Shaping a nanobody against the immunity protein Imm1

The surface in question is a stretch of beta strands and neighbouring loops on Imm1, an immunity protein from Saccharopolyspora. The binder is a nanobody with three variable loops, CDR1, CDR2 and CDR3. Nothing here is measured: all structures and effects are predictions.

Target sequence: MTLTHEEPGIYGREVLDLTLIDIDDAIDQIRMTDQRRRNPNAGIAWFVQFGAEASEGLVLGIRGEVGALQWFTPTELLKPANGRNQDDVDYFTGPTGDHCPMSSELPSAEVLGVLREFASTRSKPTGLEWVPEA

Starting nanobody: QVQLVESGGGLVQAGGSLRLSCAASGYIDSIYSMGWFRQAPGKEREGVAAMTIGTEETLYADSVKGRFTISRDKGKNTVYLQMDSLKPEDTATYYCAALTPQDGTFATRHWGQGTQVTVSS

The predicted pose of the binder on its target:
Amino acid sequence: MTLTHEEPGIYGREVLDLTLIDIDDAIDQIRMTDQRRRNPNAGIAWFVQFGAEASEGLVLGIRGEVGALQWFTPTELLKPANGRNQDDVDYFTGPTGDHCPMSSELPSAEVLGVLREFASTRSKPTGLEWVPEA
Amino acid sequence: QVQLVESGGGLVQAGGSLRLSCAASGYIDSIYSMGWFRQAPGKEREGVAAMTIGTEETLYADSVKGRFTISRDKGKNTVYLQMDSLKPEDTATYYCAALTPQDGTFATRHWGQGTQVTVSS
């Protein structure tokens, strides 16, 4: 398997700071980046936050018709309760890839819906059931 | 990778105090938050207190608010848990934890080895 660099920049995670980018522009960027994906068997992940020093955040990945979600605070590390992936699946941010947690993937429309809720409420999304990562 | 070393556990009478320490080393620039969890026998591990490293915002479990204080030594990568007015129900193994978002992919939590706190009546 060839690792590919899916975004400009050499190091560090892909961050969407919703204090700096409108939610519709963020979703357009996510979808455009997904469409340009060079490795069809892997996804592209984003760290979504409000401001540079946010105390909580959403990790969101997209690979075509599915995507992955993770929610964290200083005390929580959560994944969707009803995620569907049973195989190891890589998500990349720049040159870095990592396996998504087991059972963390949902249909991409649902993943983007969760992102829109987060953008609107600035709080842990409620449109899904969360469980702790084991 | 991040290594966490706890110290300060022990046996104490109800109403007493203990101070736990956790020193972080290794790839510490990636640490987003540090905190303390505890696990009593037969129970799930639960969060006790946490602090974000950048903003030093703190969070506490309701059961320990007003009795426990998390703090940080800014000259070192060490966090402390001051535990006052201890109760027998605080008896547990206490674990230090660090949360590290891995370069924008998925966050990972690292754990120390744990230190036993026993509060006798």

Numbering runs sequentially along each chain, without an antibody scheme. Every change is in the nanobody, and each step is made on and compared with the best design so far, called the reference. The first reference is the starting design, which cannot be placed reliably on Imm1.

Is the variant with Y32H and T105L predicted to be affinity-enhancing, affinity-reducing or neutral? It is predicted to be affinity-reducing. CDR1 gets a smaller, more polar ring and CDR3 loses a hydroxyl, but neither design docks convincingly, so contacts cannot explain the result. Both changes are dropped.

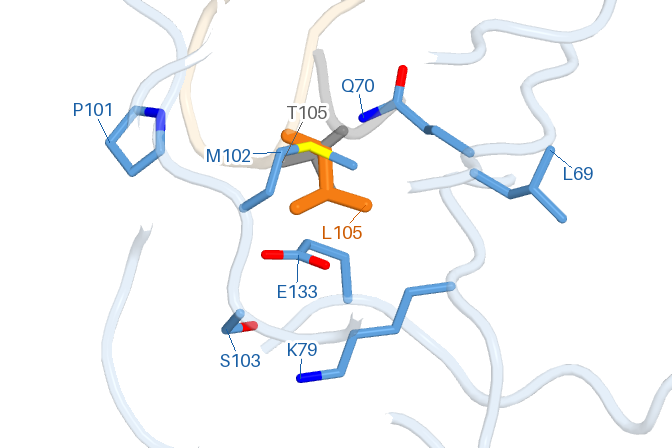
T105L near target Q70, K79 and M102, with the old binder laid onto the new pose; in close-ups the old side chain is gray, the new one orange and the target blue. The close-ups each come from a single predicted structure, whose polar contacts are dashed; a bond that most other predictions lack is treated as absent in the text.

Are Y32F, S33T and D103G worth making together if the goal is higher predicted affinity? No, the variant is predicted to bind more weakly. CDR1 loses a hydroxyl and gains a methyl group, while CDR3 sheds a negative charge. The binding mode stays uncertain, leaving the cause unknown, and the reference stands.

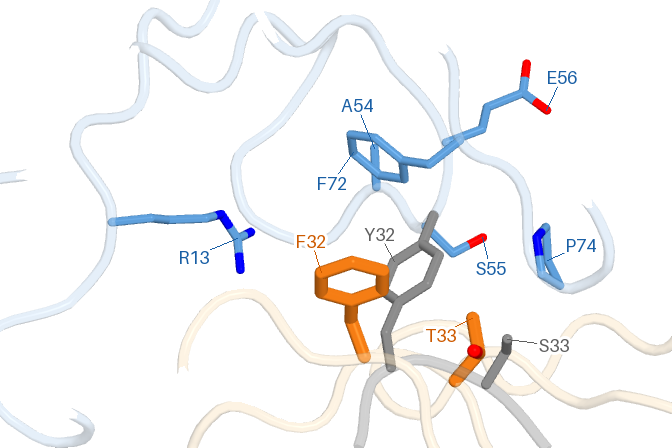
Y32F and S33T near target S55, F72 and P74.

What is the likely effect of Y32W, A50M and F106Y? A loss in binding is expected. Each loop receives a larger side chain, yet no dependable interface appears to show which one matters. None is kept.

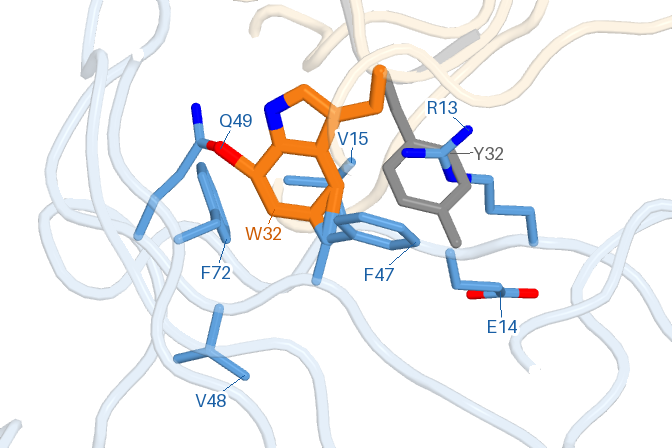
Y32W near target R13, F47 and F72, with the old binder laid onto the new pose.

Should the combination of L99I, D103Y and R109S be avoided? Yes, predicted binding drops. These changes remove two charges from CDR3 and reshape an aliphatic side chain. Again there are no trustworthy contacts to interpret, and the starting design remains the reference.

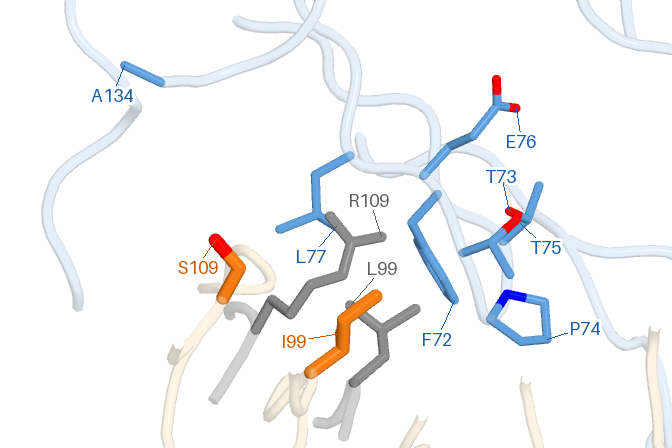
L99I and R109S near target F72, T75 and L77.

Would P101L be a gain or a loss? A predicted gain. The nanobody now takes up a well-defined position, with L101 of CDR3 resting against target F47 and F72. Leucine suits these aromatic rings, and removing proline may also free the loop's backbone to fit. This variant becomes the reference.

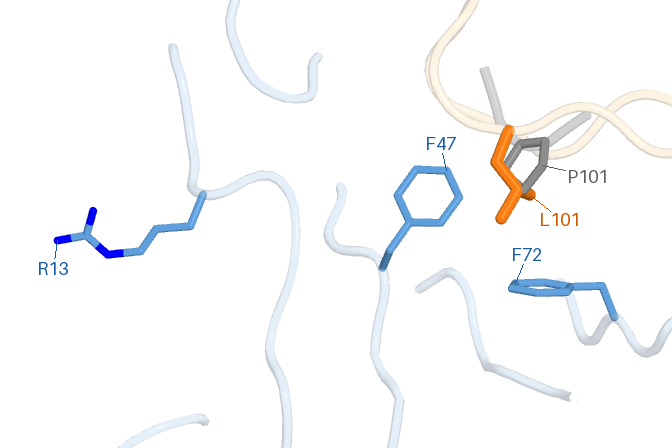
P101L with target R13, F47 and F72.

Is F106H expected to enhance affinity, reduce it or leave it alone? It is predicted to reduce it sharply. In the reference, F106 of CDR3 nestles among target V59, A68, Q70, Y91, H99, C100 and P101. With histidine, the complex can no longer be modelled reliably, so a smaller, polar ring seems ill suited to this largely nonpolar pocket. F106 stays.

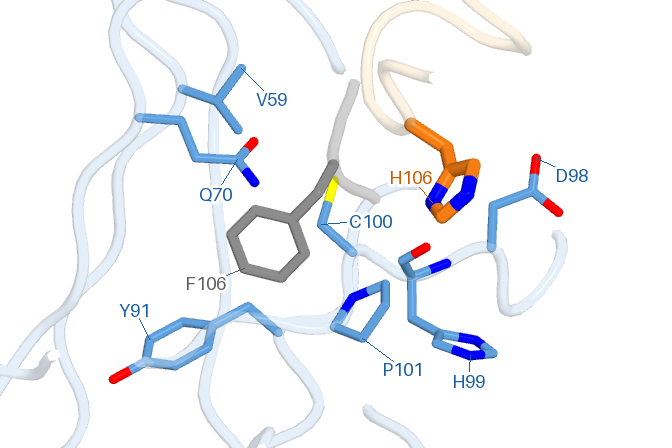
F106H with target V59, Q70, Y91 and C100.

Is a variant with T105R and F106P worth synthesizing? No, its predicted binding is weaker. The binder's T105 hydrogen-bonds to the backbone of target Y91 and D98, right beside the pocket holding its F106. The variant has no credible placement. Arginine may be too long here, and proline removes the aromatic ring, but the effects cannot be separated. Both are discarded.

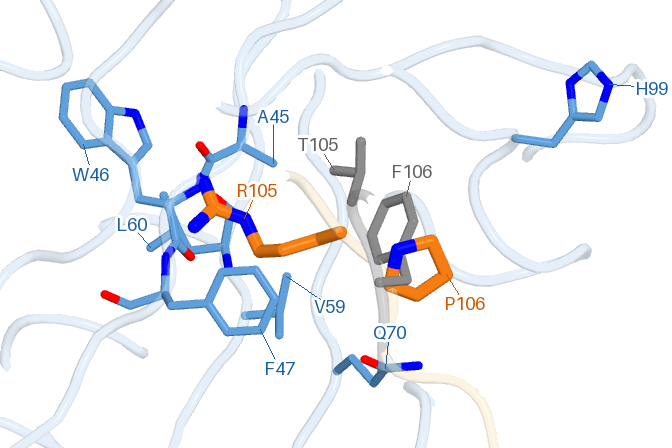
T105R and F106P near target F47, V59 and Q70, with the variant laid onto the earlier design's pose.

What are Y32F and R109M likely to do? They are expected to improve binding. In CDR1, Y32 hydrogen-bonds to the backbone of target A54, S55 and E56 and touches F72; F32 gives up those bonds and lies against S55, F72 and P74. In CDR3, M109 keeps arginine's contact with target L77 but not its hydrogen bond to the T75 backbone.

Nonpolar contact may suit this patch better than those polar links. Neither change earns the credit alone, and Y32F is also part of a losing variant made before the binder has a settled position. Both enter the reference.

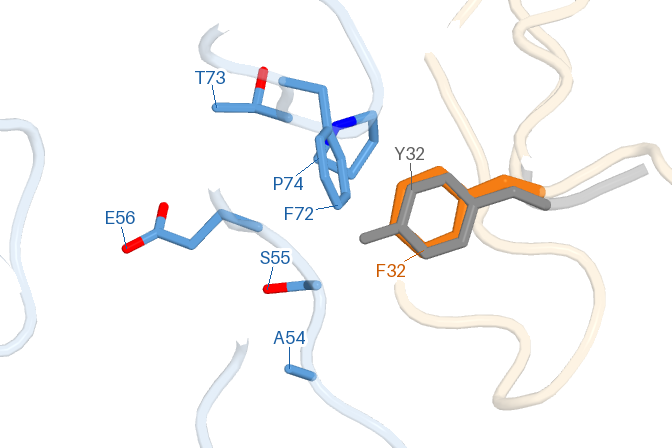
Y32F with target A54, S55, E56, F72 and P74.

Should S33R with G104Q be avoided? Yes, predicted binding falls steeply. S33 of CDR1 sits against target P74 and hydrogen-bonds to its backbone, while G104 of CDR3 only grazes target F47, T96 and D98. The variant loses any dependable fit. Arginine plausibly crowds the space that serine occupies, though glutamine may contribute. The reference is unchanged.

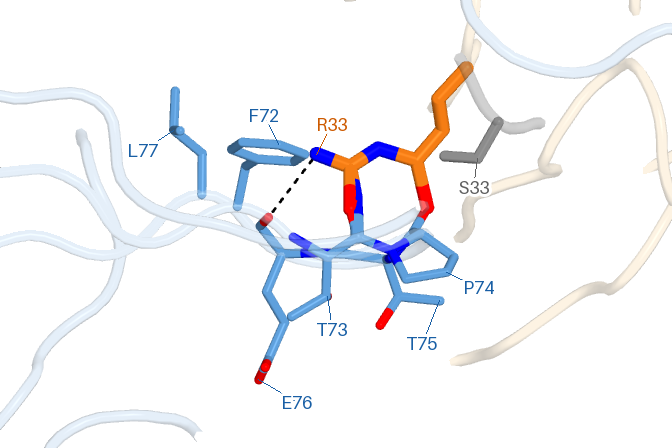
S33R near target F72, P74 and T75.

Would L99N with Q102Y be a gain or a loss? Neither, by prediction. In CDR3, N99 keeps leucine's contact with target L77 but trades F72 for a hydrogen bond to the T73 backbone. Where Q102 touches only target R13, Y102 also reaches V15 and F47 and hydrogen-bonds to Q49. Some contacts elsewhere are lost, so gains and losses may cancel. Neither change is adopted.

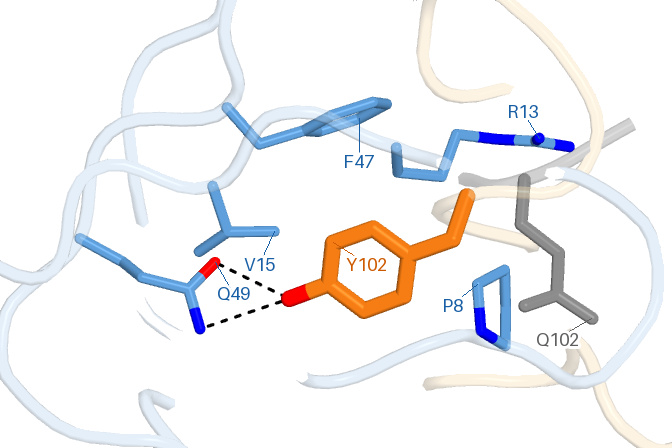
Q102Y with target R13, V15, F47 and Q49.

Are G104Y and F106W together enhancing, reducing or neutral? They are predicted to be neutral. The binder's W106 occupies much the same pocket as phenylalanine, adding target A45 and a hydrogen bond to the D98 backbone while losing H99. Its Y104 forms a backbone hydrogen bond to target T93, but its T105 lets go of Y91. The pocket apparently accepts a larger aromatic ring, at least in this pairing. The reference stays.

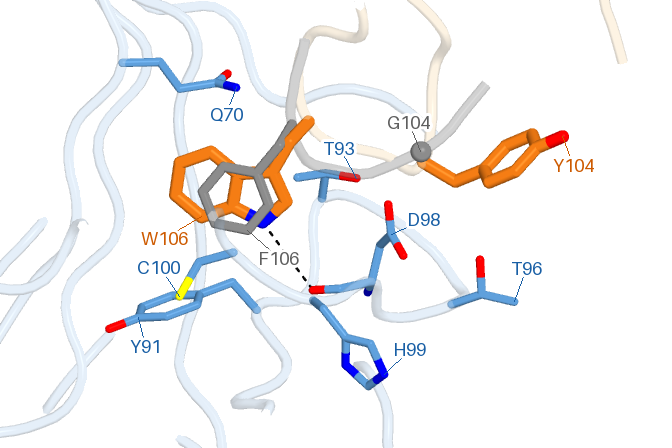
F106W and G104Y with target Q70, Y91, T93 and D98.

Are T52I and Q102G worth making? Yes, the variant is predicted to bind more tightly. In CDR2, I52 keeps threonine's contact with target P74 and extends to S55. In CDR3, glycine gives up glutamine's firm contact with target R13 and merely brushes that area. A larger nonpolar side chain beside proline and a more pliable loop could each help. Both are carried forward.

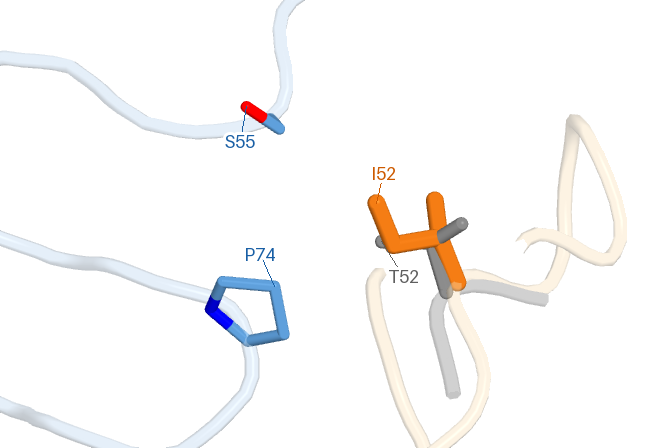
T52I with target S55 and P74.

What is the likely effect of A50T, G54A and T105S? A gain in binding is expected. In CDR2, T50 presses against target P74 and T75, which alanine hardly reaches, and A54 meets target Y11 where glycine has no steady partner. In CDR3, S105 touches fewer neighbours than threonine but keeps backbone hydrogen-bond partners at target Y91 and T96, exchanging D98 for T93. These small adjustments may improve the fit, though their shares are unknown. All three join the reference.

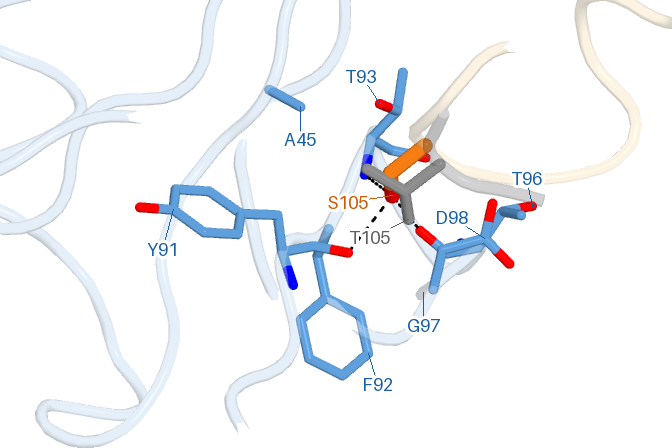
T105S with target Y91, F92, T93, T96 and D98.

Should D29E, L99I and L101G be avoided as a set? Yes, a large drop is predicted. In CDR1, E29 loses aspartate's faint touch on target Y11. In CDR3, I99 keeps target F72 and L77 and adds P74 and T75, but G101 abandons R13, F47 and F72. The nanobody shifts, and its S105 separates from target Y91. Losing the leucine at 101 is the likeliest cause, though it is not isolated here. The set is rejected.

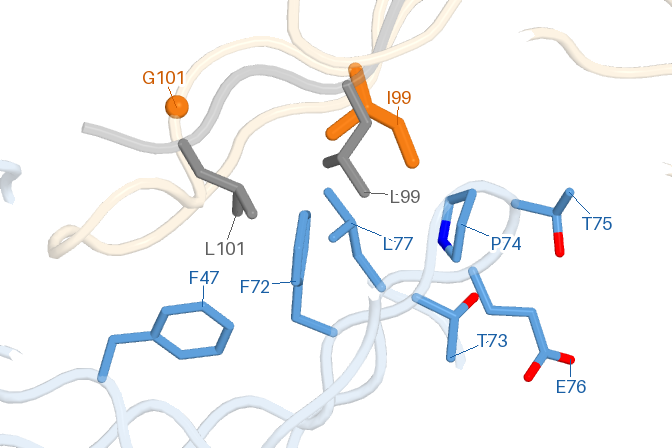
L99I and L101G with target F47, F72, P74 and L77.

Would S30R, G102R and F106Y be a gain or a loss? A large predicted loss. R30 in CDR1 finds no steady partner, whereas serine grazes target Y11, and R102 in CDR3 reaches target V15, F47 and Q49. The binder's Y106 picks up target A45 and M102 but loses A68, D98, H99 and P101 as the nanobody moves. The added hydroxyl may sit badly in the pocket, or the arginines may displace the loops. None is retained.

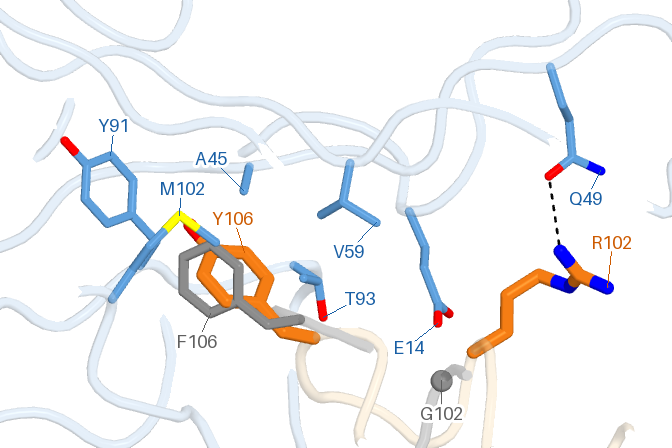
F106Y and G102R with target Q49, V59, Y91 and M102.

Is F106S expected to be affinity-enhancing, affinity-reducing or neutral? Strongly affinity-reducing, according to the prediction. Of the pocket that surrounds phenylalanine, serine touches only target C100. The binder shifts, and its S105 loses target Y91 and F92. This single change suggests that the ring both fills the pocket and holds its neighbour in place, so F106 remains.

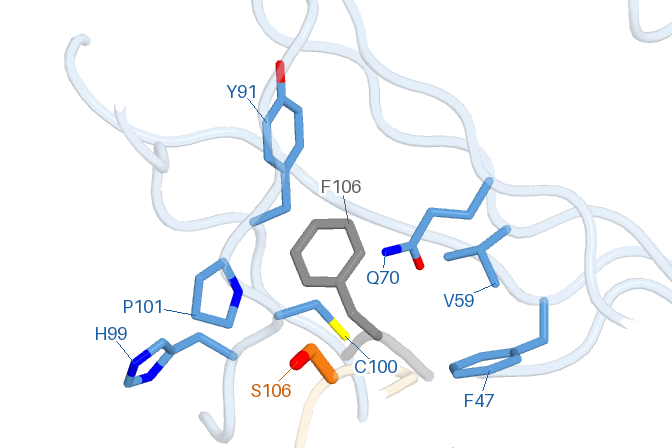
F106S with target V59, Q70, Y91 and C100.

Is the variant with S30A and M109I worth synthesizing? Probably not; predicted binding looks unchanged. The binder's I109 touches target L77 as methionine does, while its A30 loses a marginal contact with target Y11. The nanobody shifts, losing contact with target Y91 through S105 but gaining a backbone hydrogen bond between its G104 and target H99. These trades seem to balance, and the reference holds.

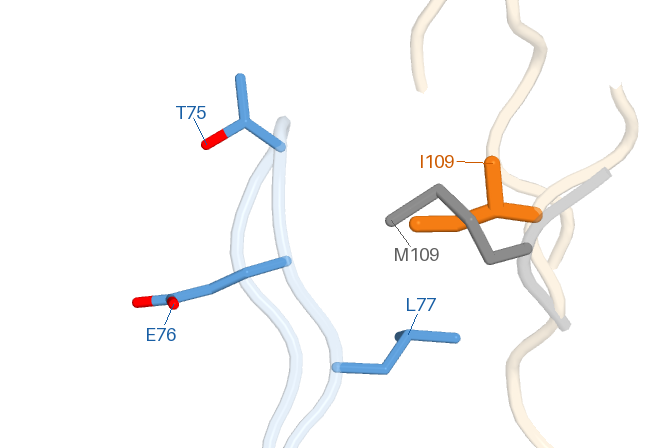
M109I with target T75, E76 and L77.

What is L101P likely to do? It is expected to cause a large loss in binding. The binder's L101 lies against target R13, F47 and F72, and restoring proline leaves the complex without a reliable arrangement. The other accumulated changes evidently cannot make up for the missing side chain or the stiffer backbone. Leucine stays.

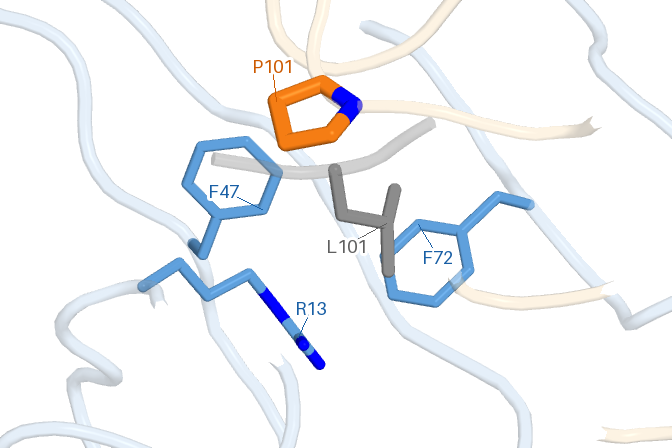
L101P near target R13, F47 and F72, with the variant laid onto the earlier design's pose.

The best design overall carries Y32F, A50T, T52I, G54A, P101L, Q102G, T105S and R109M. It is predicted to bind far better than the start, with a confidently modelled interface.

Final nanobody: QVQLVESGGGLVQAGGSLRLSCAASGYIDSIFSMGWFRQAPGKEREGVATMIIATEETLYADSVKGRFTISRDKGKNTVYLQMDSLKPEDTATYYCAALTLGDGSFATMHWGQGTQVTVSS

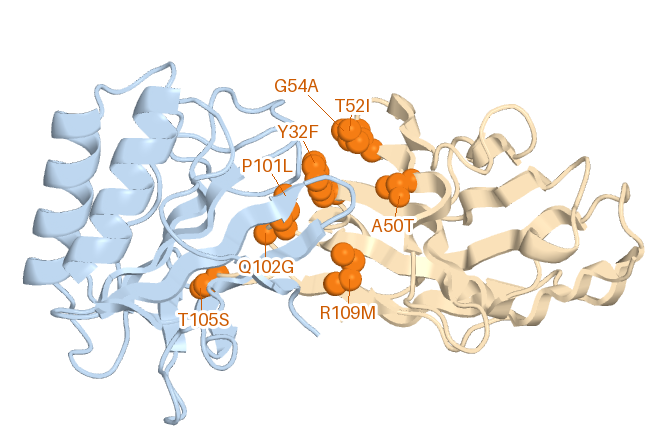
The final complex, with the target pale blue, the binder pale orange and side chains that differ from the start as orange spheres.

What does Imm1 want from a binder? The predictions favor two hydrophobic anchors in CDR3, each supported by single changes: leucine at 101 against target F47 and F72, and phenylalanine at 106 in the pocket around target V59, A68, Y91 and C100. Tryptophan at 106 appears tolerated alongside G104Y. Next to that anchor, they favor a small hydroxyl-bearing residue at 105 that hydrogen-bonds to the target backbone from Y91 to T96.

With less certainty, since these changes come in groups, they favor covering target P74 and its surroundings with the binder's F32, S33, T50 and I52, placing its A54 against target Y11, keeping glycine at 102, and meeting target L77 with a nonpolar side chain at 109.

They argue most clearly against proline at binder position 101 and histidine or serine at 106. Glycine at 101, proline or tyrosine at 106, and arginine at 30, 33, 102 or 105 are also suspect, although each appears only in combinations predicted to weaken binding.